The target is a single-stranded DNA-binding protein from Bacillaceae.

Target sequence: MLNQVTLIGRLTKDPDLMFTNSGVAYVKLFLAVQRPFKNNEGVNDVDFIPCTIWRKRAENTANYCHKGSLVAVTGRIQIRQFTNKEEEKVFVTEVVGEDLRFLKLESSRRQQEQKQQQTANQTP

Starting nanobody, numbered sequentially along its chain: EVQLVESGGGLVQAGGSLRLSCVASGIIDDNTVLAWYRQPPGNERDWVATIYKTKQHYADSVKGRFTVSRDNAKNTLYLQMNSLEPEDTATYYCWDYDNGIWGQGTLVTVSS

The predicted pose of the binder on its target:
């Protein structure tokens, strides 16, 4: 059986590193993905796709990404189902990210590393 | 490789306080994710607290009584434990999420 999705889009907010009740790290994010066609106003609509990134990849996302970061997420679609108080089934669809790659962040990362090296060398 | 060494455990009466320390052999910084866990006698390890940058996260059972902090210049993680209860009796471990390593643990015994 195959369940695979690949998305390229931008983070809608700064990622916030969160932890489960057992201390497992995660990030919940919305990935803004532009549709490849224009609407009646001549504008490409945007889908905001909920993604959950776990453990080390969540730590890296929180450390190195910000609002507007362009990333590639590969993972799987997960559908959760629960019954609400009115005994109706509710379906929640999300992407569980198995990999996240930073795009167009190379110069910023190099600059950050250079600043850290300079600060360490100059610290009294 | 990073090594973690906990200290500060001991015997304390209920209502008392202790401060635990965990010294890392490597450099830690604000991006390092560090946590305290504890293992009560005969039970599995439970998460206690995690610190990342300036944010602290706590298990419900210790909220308001325990405070996690760190001093990056000393490569040290702290756990201030106040209003201790007998149920807090456990071996306390520090955990480095990035390197996936545990310390050796320090025993805390809370007597009534």
């Amino acid at each position: 059986m195959l369940n695979q999705v690949t998305l390229i889009g931008r983070l809608t907010k700064d990622p916030d590193l969160m932890f489960t009740n057992s201390g497992v790290a995660y990030v919940k994010l919305f990935l803004a993905v532009q549709r490849p066609f224009k609407n009646n106003e001549g504008v490409n609509d945007v889908d905001f796709i909920p993604c959950t990134i776990w453990r080390k990849r969540a730590e890296n996302t929180a450390n190195y990404c910000h609002k507007g970061s362009l990333v590639a997420v590969t993972g799987r679609i997960q559908i959760r189902q629960f019954t609400n108080k009115e005994e109706e089934k509710v379906f929640v669809t999300e992407v569980v990210g198995e990999d996240l790659r930073f795009l167009k962040l190379e110069s910023s990362r190099r600059q950050q590393e250079q600043k850290q090296q300079q600060t360490a060398n100059q610290t009294p | 490789e990073v090594q973690l060494v906990e200290s500060g455990g001991g015997l304390v009466q209920a209502g008392g306080s202790l401060r635990l320390s965990c010294v890392a052999s490597g450099i830690i910084d604000d991006n390092t994710v560090l946590a305290w866990y504890r293992q009560p006698p005969g039970n599995e390890r439970d998460w206690v607290a995690t610190i990342y940058k300036t944010k602290q996260h706590y298990a419900d059972s210790v909220k308001g009584r325990f405070t996690v902090s760190r001093d990056n210049a000393k490569n040290t993680l702290y756990l201030q434990m106040n209003s201790l209860e007998p149920e807090d009796t456990a071996t306390y471990y520090c955990w480095d999420y990035d390197n996936g390593i545990w310390g050796q643990g320090t025993l805390v015994t809370v007597s009534s």

All structures and binding outcomes described here are computed, and none has been checked by experiment.

## Design 1

Lys53Trp+Lys55Arg+His57Ile leaves predicted affinity about level with the starting nanobody, which is retained. The binder sits differently, however. Position 55 trades a salt bridge with target Asp16 for contact with Ile8, position 57 moves from target Phe19 to Leu70, and Trp53 finds no lasting partner.

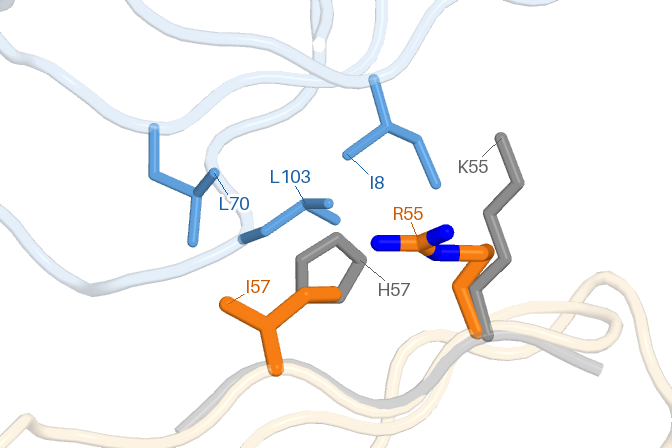
His57Ile and Lys55Arg near target Ile8 and Leu70, with the old binder overlaid on the new pose (old side chains gray, new orange, target blue). Dashes in these pictures mark polar contacts in a single prediction; only those that persist from model to model count as bonds in the text.

## Design 2

With Tyr52Gly+Tyr97Ala+Asp98Gly, predicted affinity falls sharply. In the starting binder, Tyr52 lies against target Leu17, Ala62 and Asn63, Tyr97 against Phe19 and Glu59, and Asp98 pairs with Lys56. The variant cannot be placed reliably, plausibly because so much contact surface is removed.

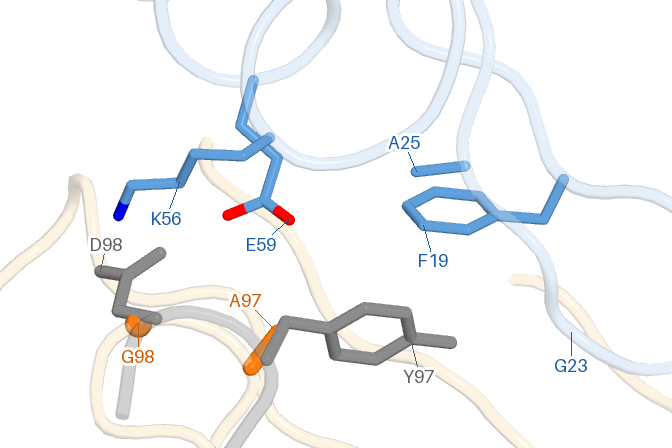
Tyr97Ala and Asp98Gly, overlaid on the earlier pose, near target Phe19, Lys56 and Glu59.

## Design 3

Thr50Ile+Lys53Leu+His57Val scores far below the starting nanobody and has no dependable binding mode. Binder Thr50 and His57 both meet target Phe19, and the branched aliphatic replacements may fit its ring poorly despite being more hydrophobic.

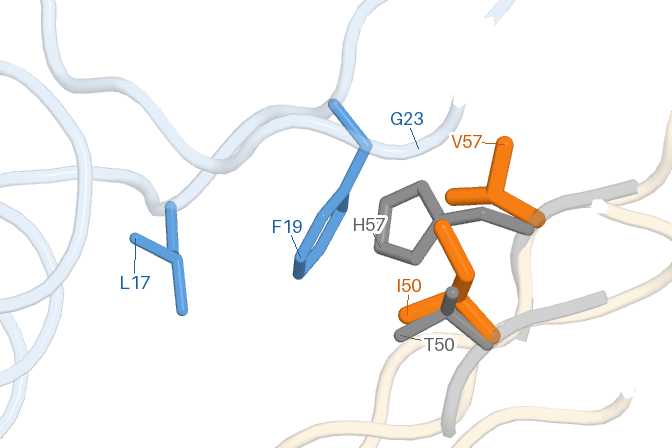
Thr50Ile and His57Val, overlaid on the earlier pose, near target Leu17 and Phe19.

## Design 4

Asn31Leu+Tyr52His+Tyr97Leu is a much poorer predicted binder than the start. It alters both of the binder's hydrogen-bond partners for target Asn63, together with the tyrosine bonded to the target's Gly23 backbone. The modelled complex is too uncertain to show which change matters.

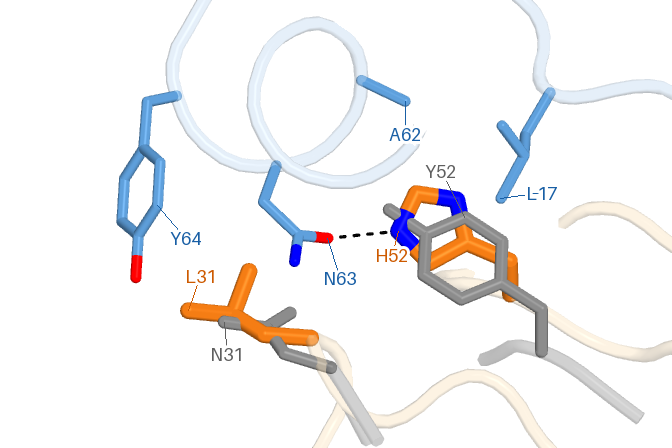
Tyr52His and Asn31Leu beside target Leu17, Asn63 and Tyr64.

## Design 5

Computed binding goes down steeply with Val33Thr+Thr50Gly+Lys55Arg, and no clear pose emerges. Binder Val33 and Thr50 both touch target Phe19, so making one polar and removing the other's side chain may leave that ring poorly covered.

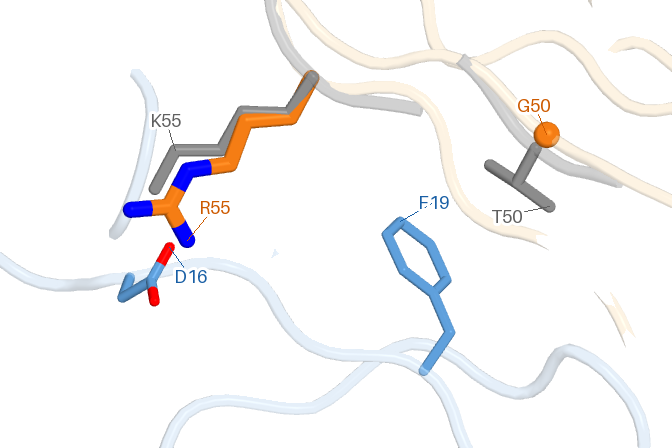
Lys55Arg and Thr50Gly, overlaid on the earlier pose, near target Asp16 and Phe19.

## Design 6

With Tyr52His+His57Phe+Asp98Ser, predicted affinity rises, making this the best design so far. In CDR2, His52 preserves the contact with target Leu17 and the hydrogen bond to Asn63, while Phe57 rests on Phe19. In CDR3, Asp98 forms a salt bridge with target Lys56 but lies near the like-charged Glu59. Its replacement, Ser98, hydrogen-bonds to both, using its backbone for Lys56. Relief of repulsion may contribute, although no mutation is isolated.

Elsewhere, binder Lys53 gains a hydrogen bond to the target's Ala62 backbone, and binder Tyr97 loses its hold on target Phe19 and Gly23.

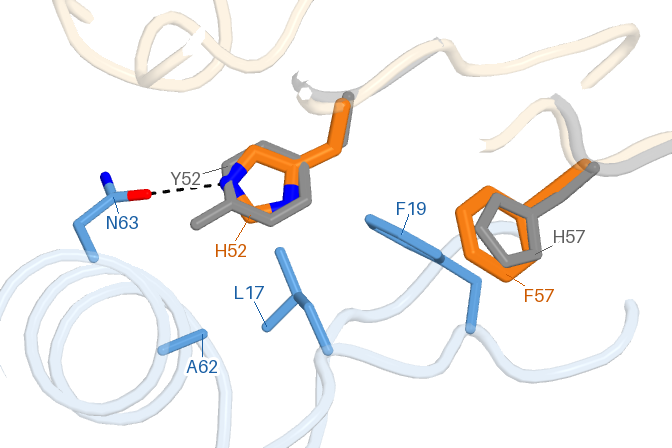
Tyr52His and His57Phe beside target Leu17, Phe19 and Asn63.

## Design 7

His52Leu+Phe57Lys+Tyr97Ser scores far below design 6, with no trustworthy placement. Leucine cannot reproduce histidine's hydrogen bond to target Asn63, lysine would put a charge beside Phe19, and serine offers Ala25 less surface. Any of these could account for the loss.

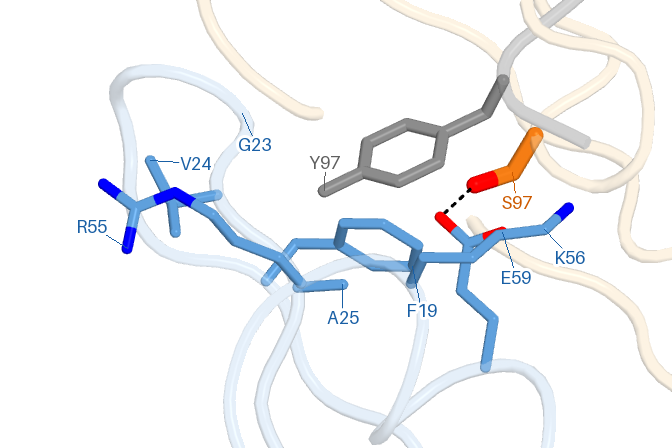
Tyr97Ser near target Ala25, Arg55 and Glu59.

## Design 8

For Asn31Tyr+Tyr97Gln+Ser98Asp, predicted affinity is lower than for design 6. Binder Tyr31 adds contacts with target Arg110 and Glu113, while Gln97 leaves Ala25 and hydrogen-bonds to Glu59. Asp98 restores both the salt bridge with target Lys56 and the unfavorable proximity to Glu59, consistent with an acid being costly here.

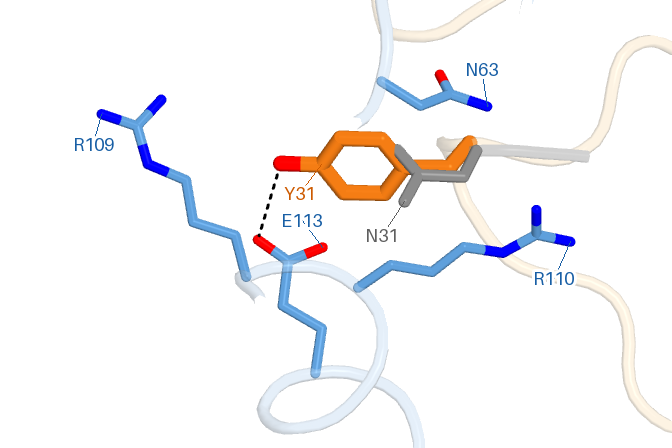
Asn31Tyr near target Asn63, Arg110 and Glu113, with the old binder overlaid on the new pose.

## Design 9

Val33Ala+Lys53Arg+Gly100Asp is a poorer predicted binder than design 6. Ala33 gives up valine's packing against target Phe19 and Glu59, though its backbone bonds to Glu59. Arg53 reaches the target backbone at Asn63 as well as Ala62, and Asp100 makes no persistent contact. The lost packing may outweigh the added hydrogen bonds.

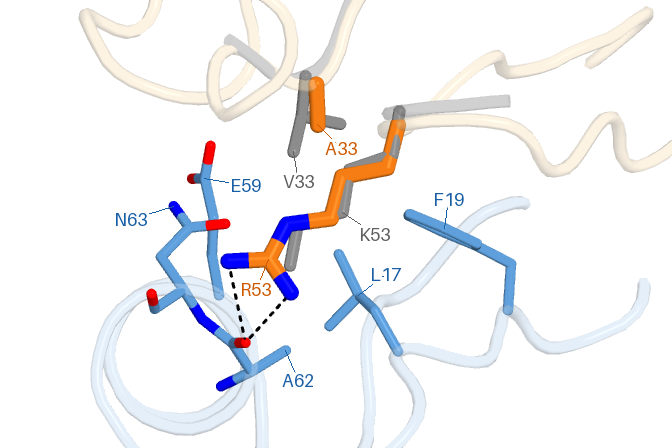
Val33Ala and Lys53Arg beside target Phe19, Glu59, Ala62 and Asn63.

## Design 10

With His52Tyr+Tyr97Trp+Asn99Leu, computed binding goes down markedly from design 6, and the pose becomes uncertain. Tyrosine at 52 is tolerated in the starting binder, and Asn99 only grazes target Lys56, so the bulk of tryptophan near target Ala25 is a possible cause.

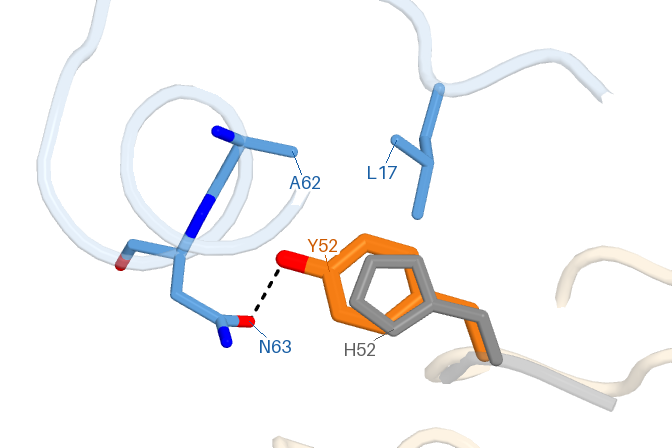
His52Tyr beside target Leu17, Ala62 and Asn63.

## Design 11

Lys55Tyr+Phe57Leu+Tyr97Val scores far below design 6 and yields no convincing complex. The binder loses the charge that pairs with target Asp16 and the rings that meet Phe19 and Ala25, probably weakening several anchors together.

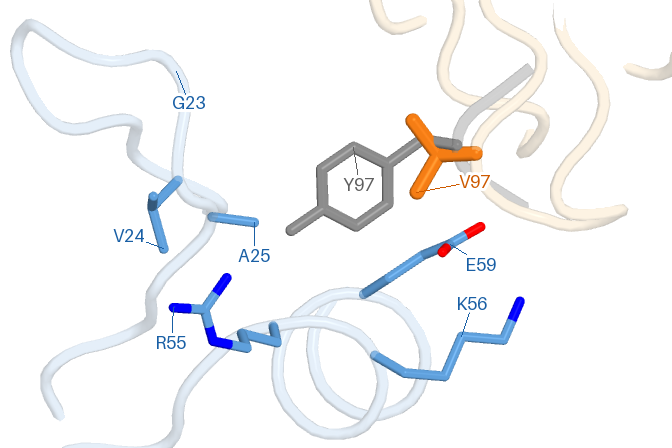
Tyr97Val, overlaid on the earlier pose, near target Ala25, Arg55 and Glu59.

## Design 12

Asn31Leu+Thr50Ser+Tyr97Leu is a better predicted binder than design 6 and becomes the best design so far. In CDR1, Leu31 keeps the backbone hydrogen bond to target Asn63 and extends its packing to Tyr64. Ser50 stays against target Phe19. Position 97 leaves target Ala25 for Arg55, Lys56 and Glu59, whose aliphatic stems may suit leucine. Binder Val33 and Tyr37 also gain hydrogen bonds to target Glu59 and Gly23, respectively.

All the mutations of design 4 are now present, suggesting that their value depends on the accompanying residues at binder positions 50, 57 and 98.

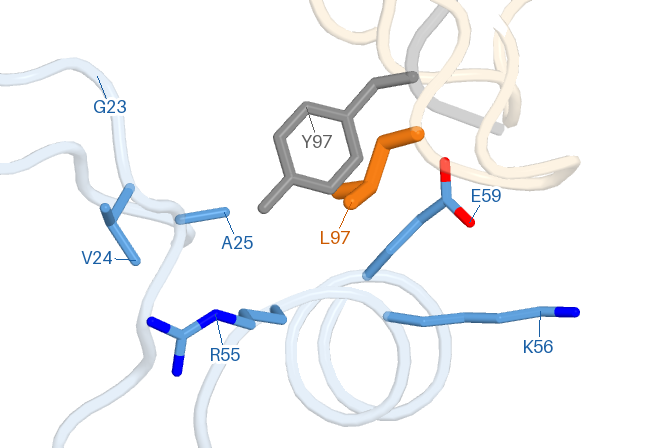
Tyr97Leu near target Ala25, Arg55, Lys56 and Glu59.

## Design 13

With Leu31Ser+Phe57Leu+Ser98Thr, predicted affinity falls far beneath that of design 12. No reliable pose is found, but serine would offer less surface to target Tyr64, leucine removes the aromatic partner of Phe19, and threonine might crowd the hydrogen bonds to Lys56 and Glu59.

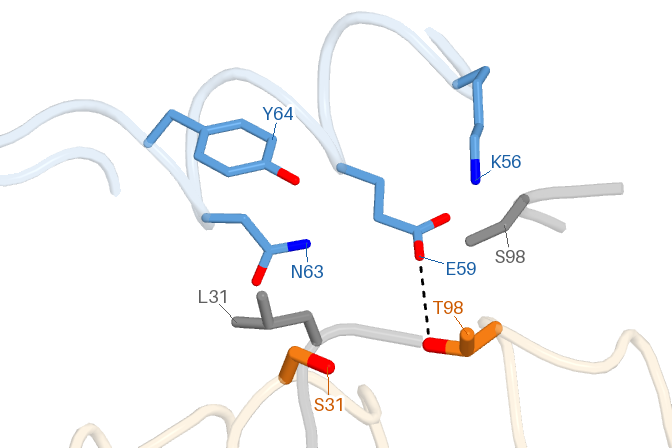
Leu31Ser and Ser98Thr beside target Lys56, Glu59, Asn63 and Tyr64.

## Design 14

Ser50Val+Lys55Asn+Ser98Asn is a much poorer predicted binder than design 12, and its orientation is unresolved. Neutral Asn55 cannot form the salt bridge with target Asp16, and the larger replacements for the serines may fit badly beside target Phe19 and Glu59.

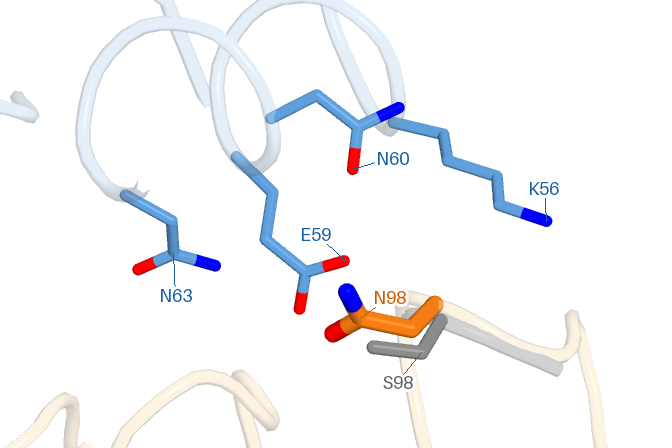
Ser98Asn, overlaid on the earlier pose, near target Lys56 and Glu59.

## Design 15

For Ser50Trp+Lys53Gln+Leu97Asn, predicted affinity is far lower than for design 12. Without a credible pose, the explanation is tentative: tryptophan may overfill the space beside target Phe19, while asparagine lacks leucine's nonpolar surface for the helix bearing Lys56 and Glu59.

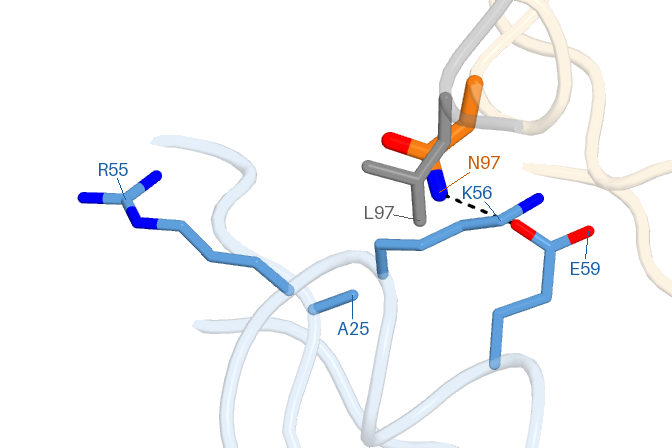
Leu97Asn near target Arg55, Lys56 and Glu59.

## Design 16

Thr32His+Val33Ala+Gly100Asp scores above design 12 and is carried forward as the best design so far. Ala33 loses target Phe19 but keeps its packing and backbone hydrogen bond with Glu59. His32, like threonine, only brushes target Glu59, and Asp100 has no regular partner. Binder Trp47 and Phe57 gain contacts with target Asn21 and Met18, respectively, while Leu97 loses Lys56.

Val33Ala and Gly100Asp also occur in design 9, so the background or the third mutation presumably makes the difference. The contacts do not settle which.

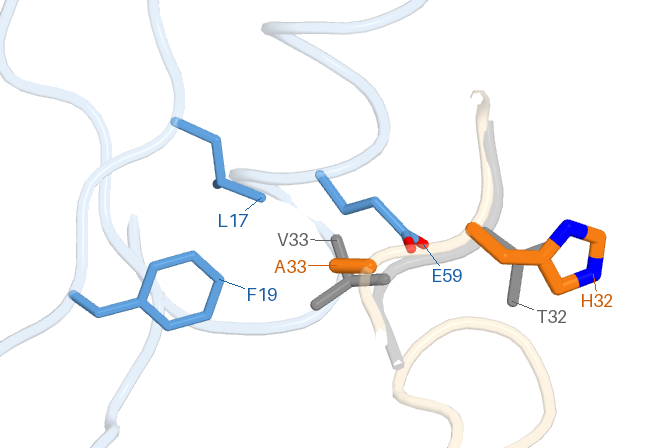
Val33Ala and Thr32His beside target Leu17, Phe19 and Glu59.

## Design 17

With Ser50Arg+Lys55Leu+Phe57Trp, computed binding goes down heavily from design 16, leaving no well-defined complex. Two larger side chains probably compete for room around target Phe19, and leucine cannot pair with the charge of target Asp16.

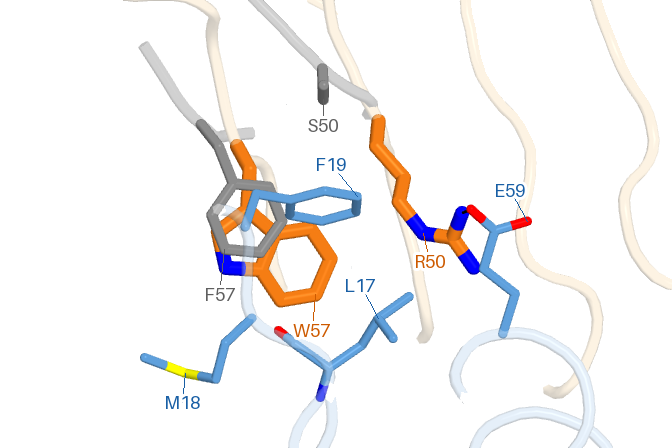
Phe57Trp and Ser50Arg beside target Leu17, Met18 and Phe19.

## Design 18

Ser50Thr+Lys53Arg+Leu97Tyr scores far below design 16 and cannot be positioned with confidence. Each new residue has bound in an earlier model, so none seems forbidden in itself. Tyrosine may fit poorly where leucine now meets target Arg55 and Glu59, but the cause remains unclear.

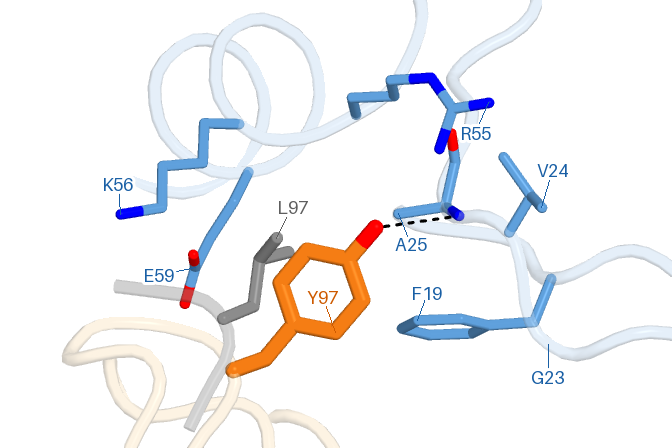
Leu97Tyr near target Ala25, Arg55 and Glu59.

## Design 19

Ser50Asn+Leu97Ser+Ser98Tyr is a far poorer predicted binder than design 16. The nanobody shifts: Asn50 bonds to the target's Leu17 backbone, and Ser97 and Ala33 leave target Glu59 for Phe19. Tyr98 loses serine's hydrogen bonds to target Lys56 and Glu59. New contacts around the target strand apparently cannot compensate for releasing the helix.

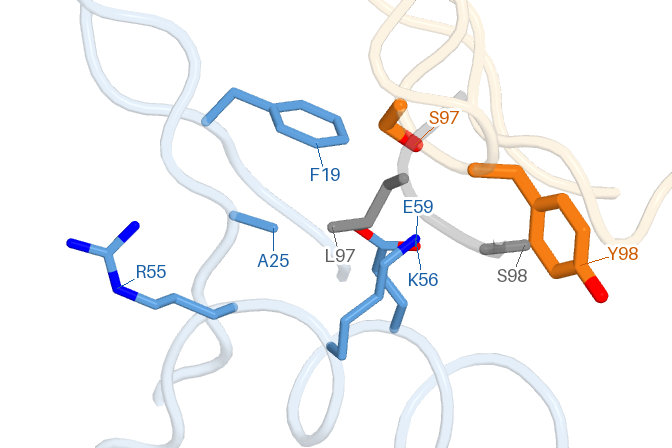
Leu97Ser and Ser98Tyr near target Phe19, Arg55, Lys56 and Glu59.

## Requirements of the interface

Design 16 is the best overall, with predicted affinity far higher than at the start. It carries Asn31Leu+Thr32His+Val33Ala+Thr50Ser+Tyr52His+His57Phe+Tyr97Leu+Asp98Ser+Gly100Asp.

Final sequence: EVQLVESGGGLVQAGGSLRLSCVASGIIDDLHALAWYRQPPGNERDWVASIHKTKQFYADSVKGRFTVSRDNAKNTLYLQMNSLEPEDTATYYCWDLSNDIWGQGTLVTVSS

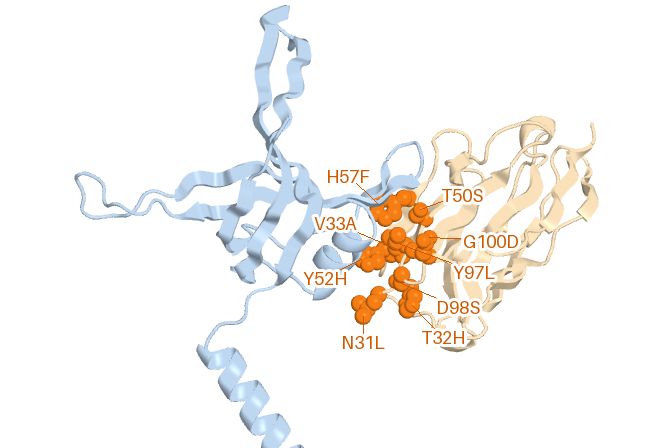
The whole final complex, with the target pale blue, the binder pale orange and the side chains that differ from the start as orange spheres.

The predictions favor a binder that holds two neighboring target surfaces together. Along target Asp16 to Gly23, they favor lysine at binder position 55 for the salt bridge, phenylalanine at 57 against Met18 and Phe19, and a small serine at 50, supported by framework Tyr37 and Trp47. Along target Arg55 to Tyr64, they favor leucines at binder positions 31 and 97 for packing, a compact residue at 33, and hydrogen bonds from His52, Lys53 and a small, neutral Ser98.

The predictions argue against bulk at binder position 50, loss of the positive charge at 55, replacement of Phe57, and an acidic or large residue at 98. Because the mutations come in groups, these preferences are inferences that apply to the combination more securely than to any single position.